# Reading a nanobody interface: YtzH-like protein

The target is YtzH-like protein, from Bacillaceae. The binder is a nanobody of 122 residues.

Target sequence: MTLTTNHLLTLLQDILHEQSSELQADVSEYQQIKRLVKTMMANNSISNETLLQLLPEIYNYGRLGENAQNMEELIHSNKDNIEQWLHAIDETTLQ
Starting binder sequence: EVQLQASGGGLVQAGGSLRLSCAASGSTDDIAIMAWYRQSPGKERELVAKSIDGMTTYADSVKGRFTISNDAAKNTVDLQMNSLKPEDTAVYYCNALVFVVVGSRGYFVNVWGQGTQVTVSS

This is the structural model for those sequences.
């Protein structure tokens, strides 16, 4: 399970980093963000309290992005949030 | 607001079958996980099966006998129970993990339906 959790977090990290770097996204990426968060919630596998508290925010970002008319604006307005989420993911995966 | 309605319980002889159904109403985009739990007299409520985007998980005691299926378009989850045993006698509960936005913040919340009694006679 630990290897599976790190795999999920690596996938989430890759999506978020690419979106922030390119200021581009598509609906399927936001759907994947939602799915990754749902899977981590269902597995009860996140022990880092900071990341655990951020999961609802990441999920909401996925929900908003899935329905966004302007994904570039959504990513831009969330750049500080994405950086915070990426930092928390790094802290969790350094075991 | 999400509400859960469970149905399909009843009395059945050992070896028989029942199908439980759970329907969610309200905002369907806010439902993250749907599951079935059960509680026998004198015991704690236990997970029977859950479904996340087609990925299924079962309690060891029901593997091979019970099948969870969901229709993401209708936000329903059914539990097909075959080869029923007296130890399957319990109140069965539908459960969902939903996402709720209050003001500018979002939260995951567990929502429970009303239980439906399943009784398996020997």
């Amino acid at each position: 399970m630990t290897l599976t959790t790190n795999h999920l977090l690596t996938l989430l990290q890759d999506i978020l980093h690419e979106q922030s770097s390119e200021l581009q996204a598509d609906v399927s990426e936001y759907q994947q963000i939602k799915r990754l968060v749902k899977t981590m919630m269902a597995n009860n596998s996140i022990s880092n309290e900071t990341l655990l508290q951020l999961l609802p925010e990441i999920y909401n970002y996925g929900r908003l992005g899935e329905n966004a008319q302007n994904m570039e604006e959504l990513i831009h307005s969330n750049k500080d949030n994405i950086e915070q989420w990426l930092h928390a993911i790094d802290e969790t995966t350094l075991q | 607001e999400v509400q859960l309605q469970a149905s399909g319980g009843g009395l059945v002889q050992a070896g028989g079958s029942l199908r439980l159904s759970c329907a969610a109403s309200g905002s369907t985009d806010d439902i993250a996980i749907m599951a079935w739990y059960r509680q026998s007299p004198g015991k704690e409520r236990e997970l029977v099966a859950k479904s996340i985007d087609g990925m299924t998980t079962y309690a060891d005691s029901v593997k091979g006998r019970f099948t969870i299926s969901n229709d993401a378009a209708k936000n329903t989850v059914d539990l097909q129970m075959n080869s029923l045993k007296p130890e399957d006698t319990a109140v069965y509960y539908c459960n969902a993990l939903v996402f709720v936005v209050v003001g500018s913040r979002g939260y995951f919340v567990n929502v429970w339906g009303q239980g439906t009694q399943v009784t398996v006679s020997s």

Residues are numbered sequentially along each chain as shown, not by an antibody scheme. Everything here about structure and binding is computational inference rather than observation, and whether any of these designs really binds is unknown.

The site on the target is mostly helical. It mixes positive charge (Arg35, Lys38, Arg63), greasy or aromatic surface (Val37, Met41, Ala42, Leu55, Pro56, Tyr59) and polar or acidic residues (Thr39, Asn43, Asn44, Glu57, Asn60). In the starting model, three binder loops meet it. From the first, Ala32 touches target Lys38 and Ile33 touches Ala42. From the second, Lys50 hydrogen-bonds to the backbone of Ala42, and Asp53 forms salt bridges with Arg35 and Lys38. From the third, Leu97 meets Met41, Phe99 covers Pro56, Tyr59, Asn60 and Arg63, and Phe108 covers Val37, Met41, Pro56 and Tyr59.

Each variant below changes the working design, meaning the best one so far. Try to answer each question before reading on.

## 1. Valine in place of Asp53

Binder Asp53, in the second loop, forms salt bridges with target Arg35 and Lys38. Does valine in its place improve complementarity at the interface with the target?

Prediction: No, binding worsens, and by a wide margin. The working design stays as it was. The model finds no dependable placement for the variant. The likely reason is charge: valine cannot answer two positive residues.

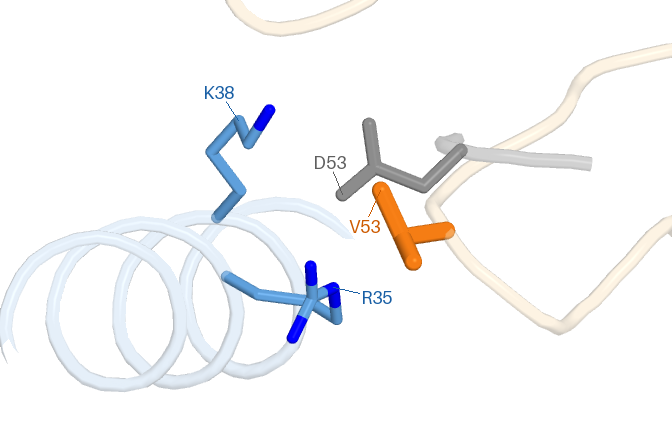
Valine in place of Asp53 on the earlier pose, near target Arg35 and Lys38 (old side chain gray, new orange, target blue). Each close-up shows one of several predicted models, with close polar atoms joined by dashes; some don't hold up in repeat predictions, and the text doesn't count them.

## 2. Glutamine in place of Asp53, arginine in place of Phe99

Asp53 again starts with its two salt bridges, while Phe99, in the third loop, lies against target Pro56, Tyr59, Asn60 and Arg63. Is this pair a neutral change as far as binding goes?

Prediction: No, it's strongly detrimental, and the working design is kept. No reliable pose emerges. Glutamine is polar but uncharged, and arginine brings positive charge towards target Arg63; either could contribute, and the pair cannot separate them.

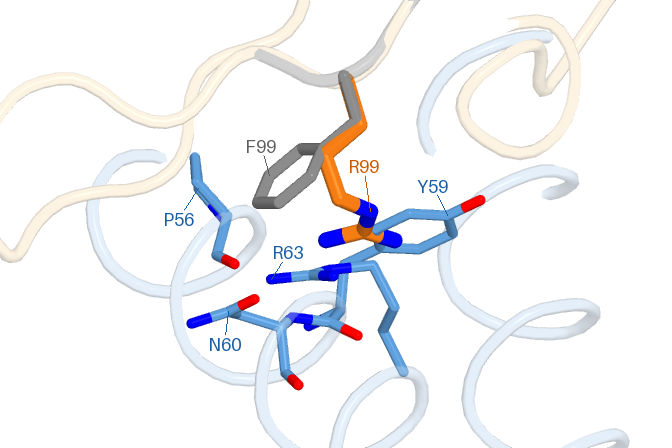
Arginine in place of Phe99 on the earlier pose, near target Pro56, Tyr59, Asn60 and Arg63.

## 3. Glutamate in place of Asp30, threonine in place of Phe99

Asp30, in the first loop, only grazes target Arg63. Phe99 still covers its patch of four residues. Do these changes weaken or strengthen binding to the target?

Prediction: They weaken it greatly, so the working design does not move. Again the modelled pose is not trustworthy. Glutamate keeps the negative charge, so the likelier problem is threonine, which is smaller and more polar than phenylalanine, though the pair does not prove it.

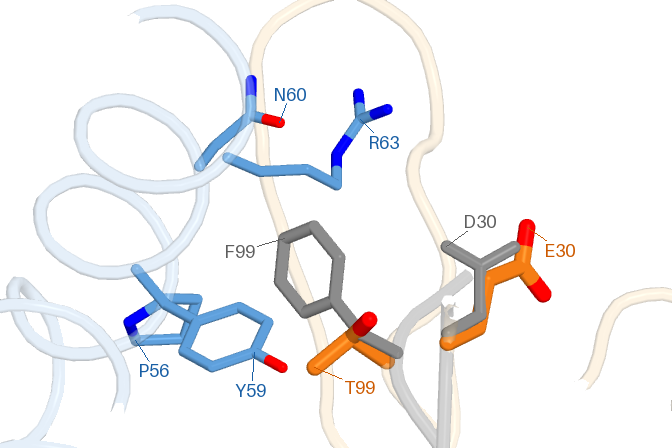
Threonine in place of Phe99 and glutamate in place of Asp30 on the earlier pose, near target Pro56, Tyr59, Asn60 and Arg63.

## 4. Glutamate in place of Asp30, leucine in place of Phe108

Phe108, in the third loop, lies against target Val37, Met41, Pro56 and Tyr59; Asp30 has its slight contact with Arg63. Good or bad for binding: these two changes together?

Prediction: Bad, by a large margin, and the working design remains in place. The model offers no pose to rely on. Leucine is greasy but smaller than phenylalanine and not aromatic, which may leave the patch poorly filled. Glutamate's share is unknown.

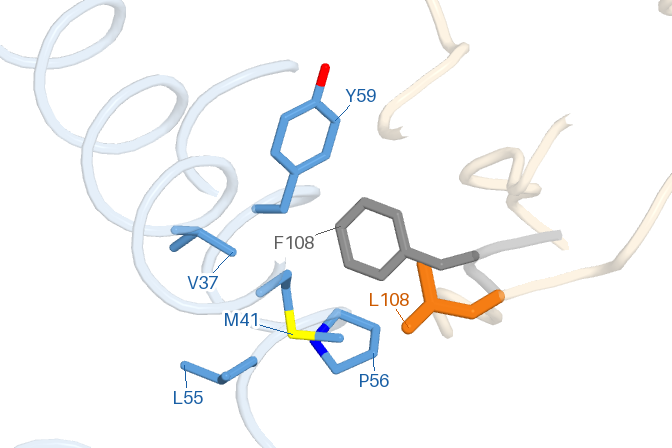
Leucine in place of Phe108, near target Val37, Met41, Leu55, Pro56 and Tyr59.

## 5. Leucine in place of Ala32, leucine in place of Phe99

Ala32, in the first loop, touches only target Lys38. Phe99 covers Pro56, Tyr59, Asn60 and Arg63. In terms of binding, is this double variant an improvement or a regression over the running best?

Prediction: An improvement, and a plain one; this becomes the working design. Leu32 now reaches Tyr59 as well as Lys38. Leu99 keeps Pro56, Tyr59 and Asn60 but gives up Arg63. Elsewhere, Phe108 gains Leu55 and Ile33 gains Met41, while Asp53 keeps its salt bridge with Lys38 but loses the one with Arg35. Larger greasy surface at position 32 is a plausible help, but the two changes are not separated.

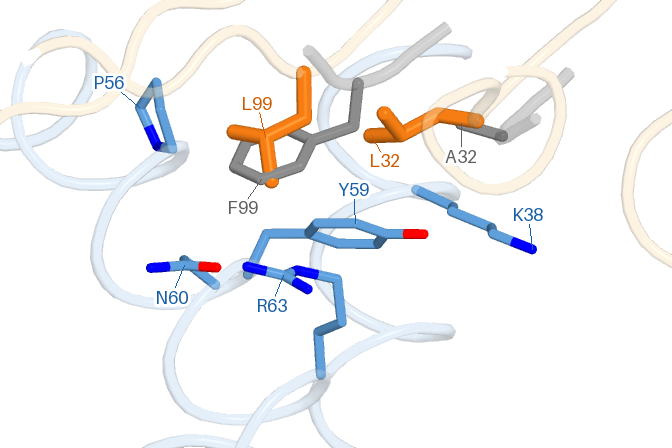
Leucine in place of Phe99 and of Ala32, near target Lys38, Pro56, Tyr59, Asn60 and Arg63.

## 6. Phenylalanine in place of Tyr107, histidine in place of Phe108

Tyr107 has only a glancing contact with target Pro56. Its neighbour Phe108 now covers Val37, Met41, Leu55, Pro56 and Tyr59. Does this pair compromise binding?

Prediction: Yes, binding is badly compromised, and the working design is unchanged. The pose is no longer dependable. Histidine is aromatic but more polar than phenylalanine, a likely poor match for a mostly greasy patch, although Tyr107 changed too.

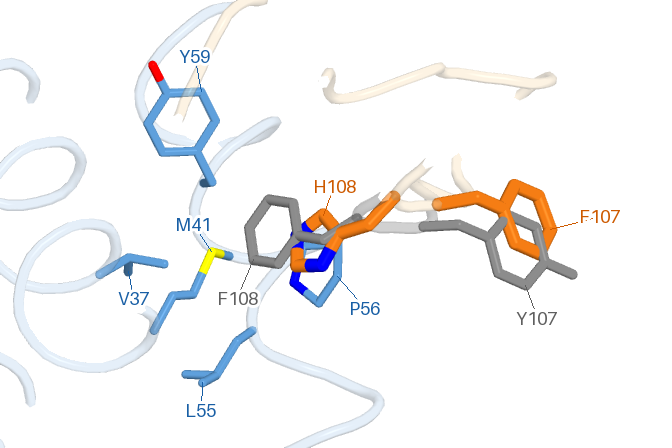
Histidine in place of Phe108 and phenylalanine in place of Tyr107, near target Val37, Met41, Leu55, Pro56 and Tyr59.

## 7. Tyrosine in place of Asp53

In the working design, Asp53 holds a salt bridge with target Lys38. Does tyrosine here improve complementarity at the interface with the target?

Prediction: No, binding worsens, plainly rather than drastically, and Asp53 stays. Tyr53 rests against both Arg35 and Lys38, so contact itself is not lacking. What is missing is the negative charge, the likely reason for the loss.

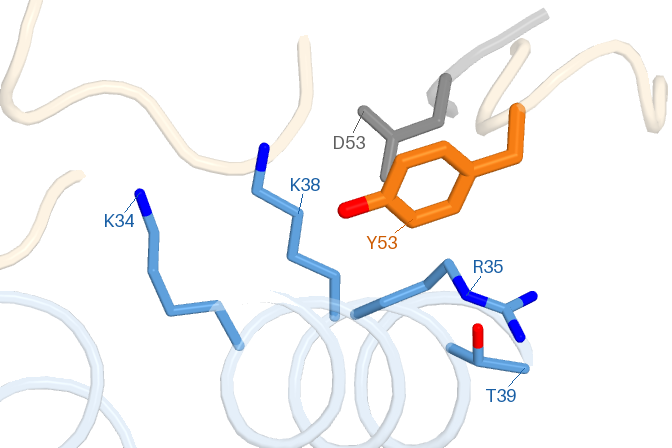
Tyrosine in place of Asp53, near target Lys34, Arg35, Lys38 and Thr39.

## 8. Proline in place of Gly106

Gly106, in the third loop, has no side chain and only brushes target Pro56 and Glu57. Is proline here a neutral change as far as binding goes?

Prediction: No, it's beneficial, by a plain margin, and the variant becomes the working design. Pro106 makes fuller contact with Pro56 and Glu57 and adds Asn60. Leu99 shifts its contacts, gaining Arg63 and losing Pro56. The added nonpolar surface probably helps.

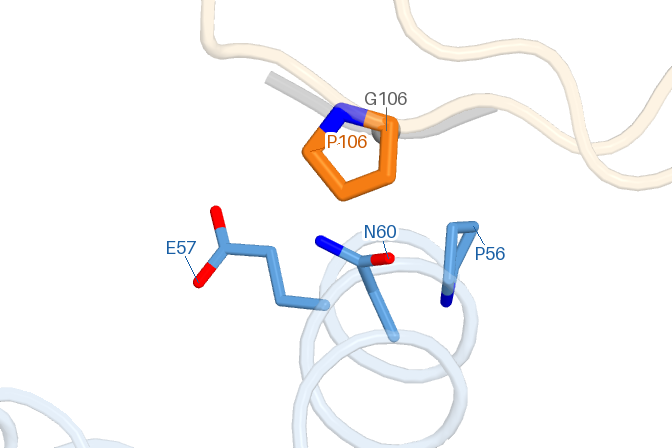
Proline in place of Gly106, near target Pro56, Glu57 and Asn60.

## 9. Tyrosine in place of Val101, isoleucine in place of Phe108

Val101 just grazes target Asn60 and Arg63, while Phe108 spans Val37, Met41, Leu55, Pro56 and Tyr59. Do these changes weaken or strengthen binding to the target?

Prediction: They weaken it greatly; the working design carries on. Tyr101 gains a hydrogen bond to Asn60, and Asp30 a salt bridge with Arg63. Ile108, however, touches only Met41 and Pro56, and Ile33 loses Met41. The smaller, non-aromatic side chain at 108 is the likely weakness, though the pair is not untangled.

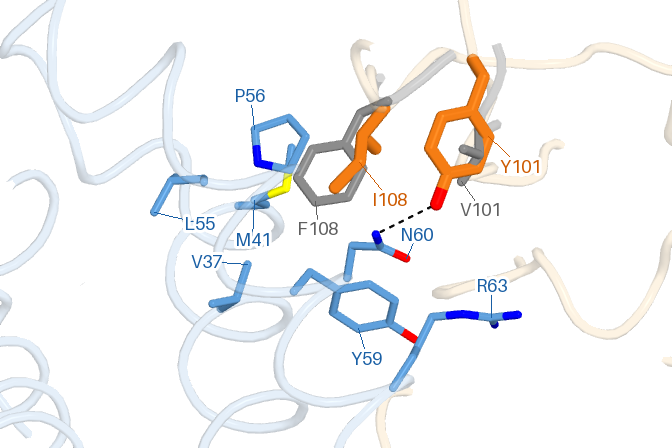
Isoleucine in place of Phe108 and tyrosine in place of Val101, near target Val37, Met41, Leu55, Pro56, Tyr59, Asn60 and Arg63.

## 10. Phenylalanine in place of Leu32, leucine in place of Pro106

Leu32 touches target Lys38 and Tyr59. Pro106 touches Pro56, Glu57 and Asn60. Good or bad for binding: this pair?

Prediction: Bad, by a large margin, so both residues are retained. Yet Phe32 gains Val37 and Met41, plus a hydrogen bond from its backbone to Lys38, and Leu106 keeps all three of its partners. Ile33 and Leu97 lose Met41, and Leu99 loses Tyr59. With gains and losses both present, the contacts do not clearly explain so large a drop.

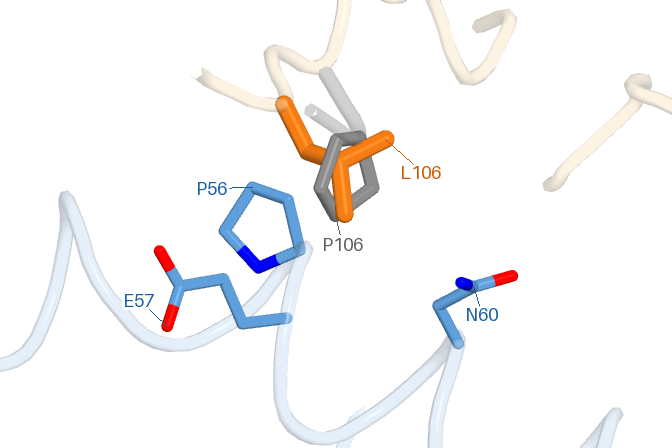
Leucine in place of Pro106, near target Pro56, Glu57 and Asn60.

## 11. Leucine in place of Phe108

Here Phe108, with its five target partners Val37, Met41, Leu55, Pro56 and Tyr59, is changed alone. In terms of binding, is the variant an improvement or a regression over the running best?

Prediction: A regression, and a large one; the working design keeps Phe108. Leu108 holds only Met41 and Pro56. Leu32 picks up Met41, but Leu97 drops it. Being greasy is evidently not enough here; the size and aromatic character of phenylalanine probably matter too.

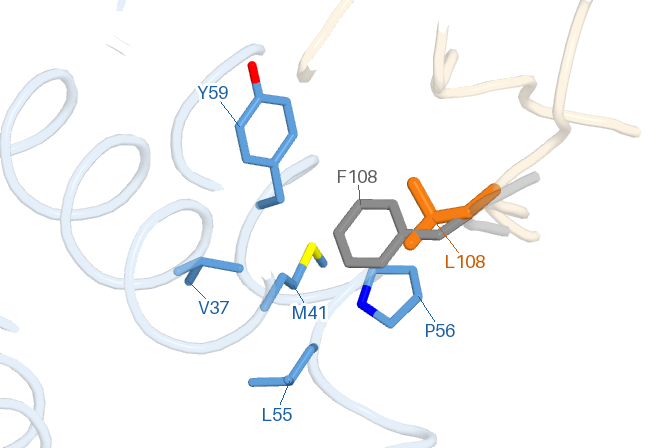
Leucine in place of Phe108, near target Val37, Met41, Leu55, Pro56 and Tyr59.

## 12. Proline in place of Leu99

Leu99 currently touches target Tyr59, Asn60 and Arg63. Does proline in its place compromise binding?

Prediction: Yes, binding is plainly compromised, and Leu99 stays. Pro99 keeps Tyr59 and Arg63 but loses Asn60. Asp30 gains a salt bridge with Lys34, a hydrogen bond to Tyr59 and contact with Arg63, without rescuing the variant. Proline's smaller side chain may fill this spot less well.

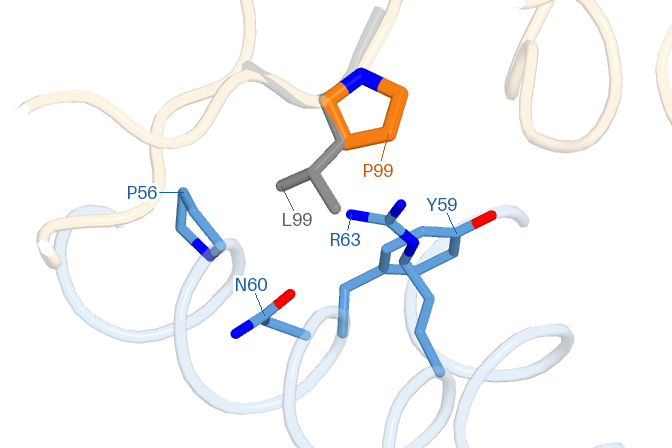
Proline in place of Leu99, near target Pro56, Tyr59, Asn60 and Arg63.

## 13. Isoleucine in place of Leu97, glutamate in place of Pro106

Leu97, in the third loop, lies against target Met41, and Pro106 against Pro56, Glu57 and Asn60. Do these two changes improve complementarity at the interface with the target?

Prediction: No, binding worsens by a plain margin, and the working design stands. Ile97 has no lasting target contact. Glu106 gains a hydrogen bond to Asn60 but sits near Glu57, where like charges repel. Either change could be at fault.

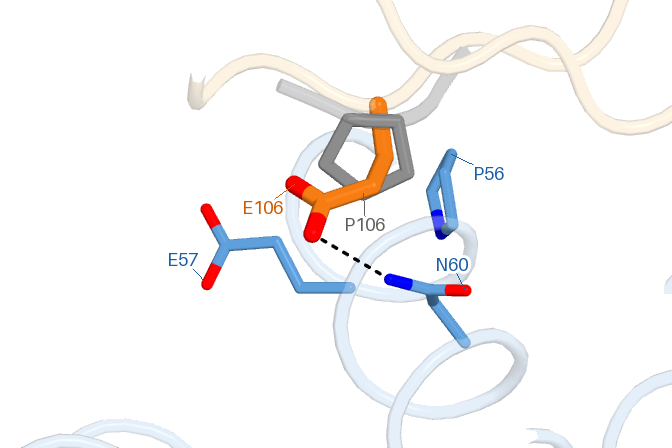
Glutamate in place of Pro106, near target Pro56, Glu57 and Asn60.

## 14. Phenylalanine in place of Asp30, glutamate in place of Leu32

Asp30 grazes target Arg63, and Leu32 touches Lys38 and Tyr59. Is this pair a neutral change as far as binding goes?

Prediction: No, it's highly detrimental, and neither change is kept. Phe30 finds no stable partner. Glu32 still meets Tyr59, with a hydrogen bond as well, and its backbone bonds to Lys38. Ile33 loses Met41 and Leu99 loses Arg63. Losing greasy surface at 32 and negative charge at 30 may both matter.

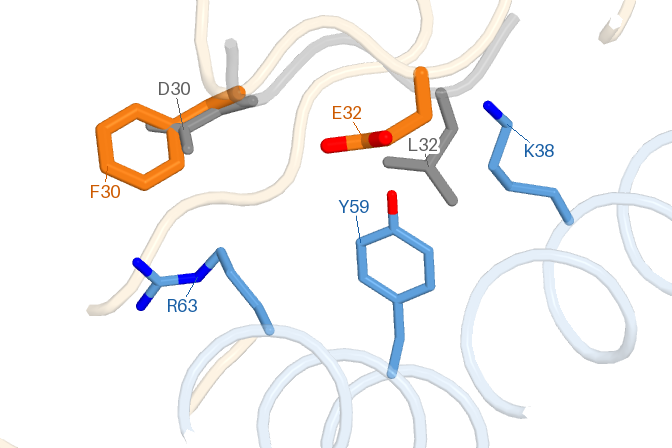
Glutamate in place of Leu32 and phenylalanine in place of Asp30, near target Lys38, Tyr59 and Arg63.

## 15. Glutamate in place of Leu97, glutamine in place of Phe108

Leu97 meets target Met41, and Phe108 covers Val37, Met41, Leu55, Pro56 and Tyr59. Do these changes weaken or strengthen binding to the target?

Prediction: They weaken it severely; the working design is untouched. The model cannot place the variant with any assurance. Two greasy side chains give way to a charged one and a polar one, a likely mismatch with this patch, though their shares are unknown.

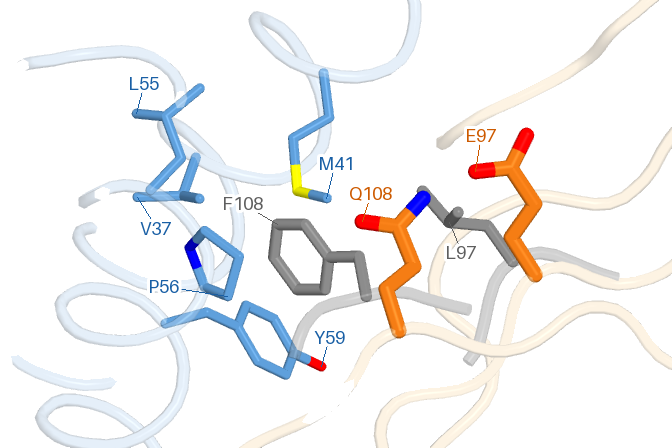
Glutamine in place of Phe108 and glutamate in place of Leu97, near target Val37, Met41, Leu55, Pro56 and Tyr59.

## 16. Tryptophan in place of Ile52, phenylalanine in place of Tyr107

Ile52, in the second loop, touches target Lys38 and Ala42. Tyr107 only skims Pro56. Good or bad for binding: this pair?

Prediction: Good, by a plain margin, and the variant becomes the working design. Trp52 keeps Lys38 and Ala42 and adds Thr39, including a hydrogen bond. Asp53 now also lies against Lys38, keeping its salt bridge. Phe107 skims Pro56 just as before. The larger side chain at 52 is the likelier source of the gain, but it was not tested alone.

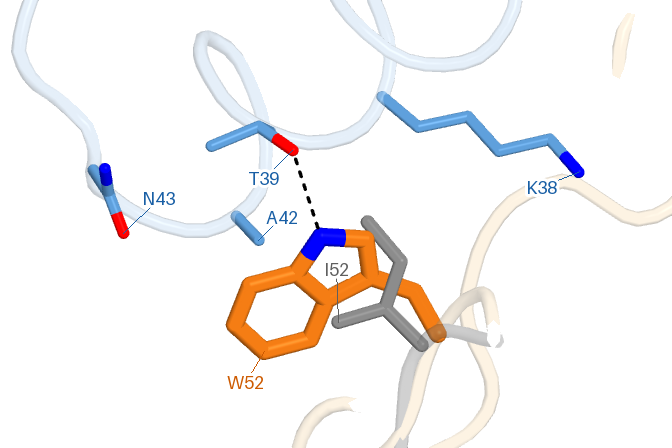
Tryptophan in place of Ile52, near target Lys38, Thr39, Ala42 and Asn43.

## 17. Tyrosine in place of Asp53, tryptophan in place of Phe108

Asp53 pairs with target Lys38, and Phe108 covers Val37, Met41, Leu55, Pro56 and Tyr59. In terms of binding, is this double variant an improvement or a regression over the running best?

Prediction: A regression, of plain size, so the working design holds. Trp108 keeps all five partners. Tyr53 gains a hydrogen bond to Arg35 but loses Lys38, and Leu99 trades Arg63 for Pro56. The missing negative charge at 53 is a likely cause, which does not clear tryptophan.

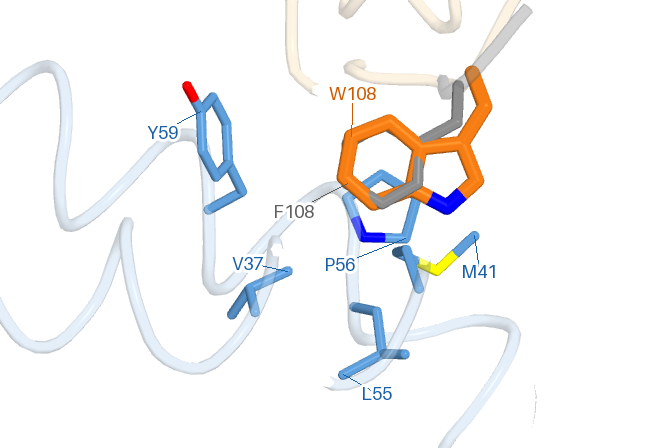
Tryptophan in place of Phe108, near target Val37, Met41, Leu55, Pro56 and Tyr59.

## 18. Glutamate in place of Leu32, tyrosine in place of Lys50

Leu32 touches target Lys38 and Tyr59. Lys50, in the second loop, lies against Ala42 and hydrogen-bonds to its backbone. Does this pair compromise binding?

Prediction: Yes, binding is heavily compromised, and both original residues remain. No pose can be trusted. Glutamate removes greasy surface and tyrosine removes a positive charge, but the result cannot be assigned to either.

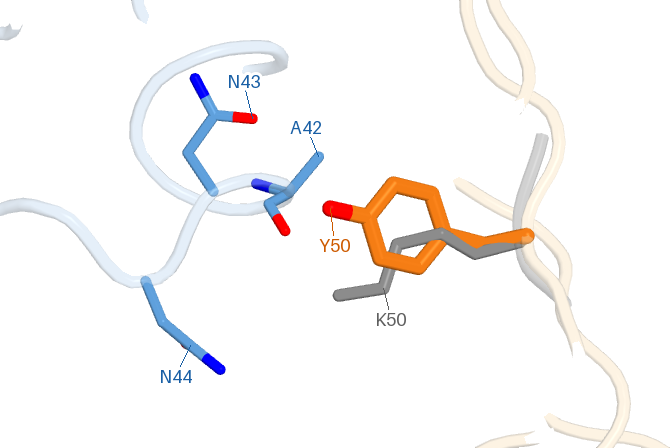
Tyrosine in place of Lys50 on the earlier pose, near target Ala42, Asn43 and Asn44.

## 19. Phenylalanine in place of Lys50

Now Lys50, with its hydrogen bond to the backbone of target Ala42, is changed alone. Does phenylalanine here improve complementarity at the interface with the target?

Prediction: No, binding worsens by a wide margin, and Lys50 is retained. The binder settles in a different pose, with Phe50 against Met41 and Pro56. Phenylalanine's side chain cannot make lysine's hydrogen bond, which probably contributes.

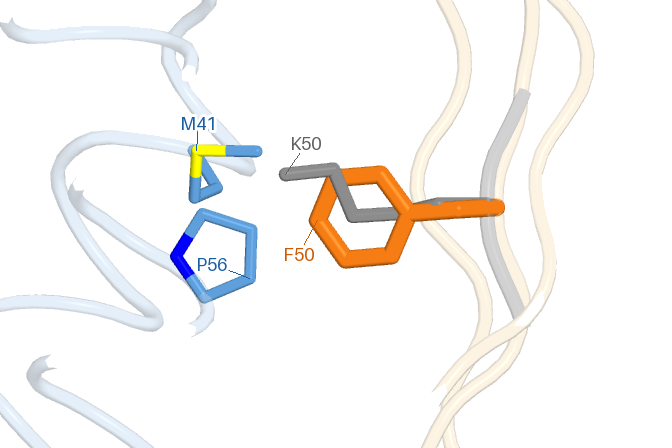
Phenylalanine in place of Lys50, with the old binder laid onto the new pose, near target Met41 and Pro56.

## The best design and what the site wants

The best design is the variant from question 16. It carries Leu32, Trp52, Leu99, Pro106 and Phe107, and is predicted to bind far better than the start, through a confidently modelled interface.

Final binder sequence: EVQLQASGGGLVQAGGSLRLSCAASGSTDDILIMAWYRQSPGKERELVAKSWDGMTTYADSVKGRFTISNDAAKNTVDLQMNSLKPEDTAVYYCNALVLVVVGSRPFFVNVWGQGTQVTVSS

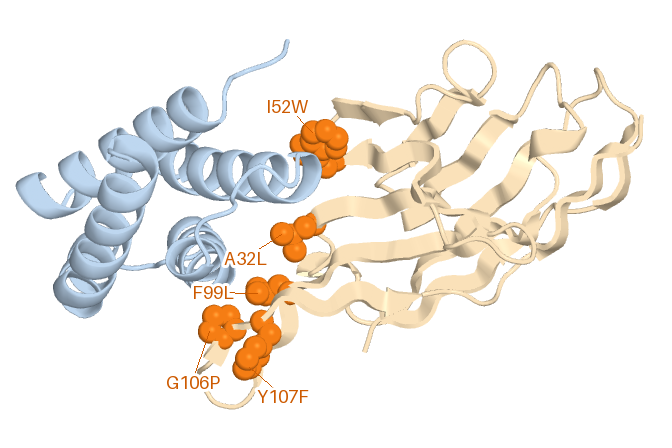
The whole final complex, target pale blue and binder pale orange, with side chains that differ from the start as orange spheres.

The predictions favor a large aromatic side chain at binder position 108, against target Val37, Met41, Leu55, Pro56 and Tyr59. Leucine alone fails there, and isoleucine, histidine and glutamine fail in pairs. Tryptophan keeps the contacts but remains unresolved.

Position 53 favors negative charge facing target Lys38: valine and tyrosine each lose alone, and glutamine loses in a pair. Position 50 favors lysine, bonded to the backbone of Ala42; phenylalanine alone is costly, and tyrosine fails alongside another change.

Around these, greasy side chains of the right size seem to suit. Leucine at 99 serves better than proline, and arginine and threonine fail there in pairs. Leucine at 32 arrives in a winning pair, while glutamate and phenylalanine appear there only in losing ones. Leucine at 97 meets Met41; isoleucine and glutamate do no better in company. Proline at 106 helps on its own, whereas leucine and glutamate there belong to losing pairs. Tryptophan at 52 looks useful for reaching Thr39, with the credit shared with Phe107.

The things to avoid are losing the negative charge beside Lys38, shrinking or adding polarity at 108, and placing negative charge near Glu57. Extra contacts alone are a poor guide: several losing variants gain some.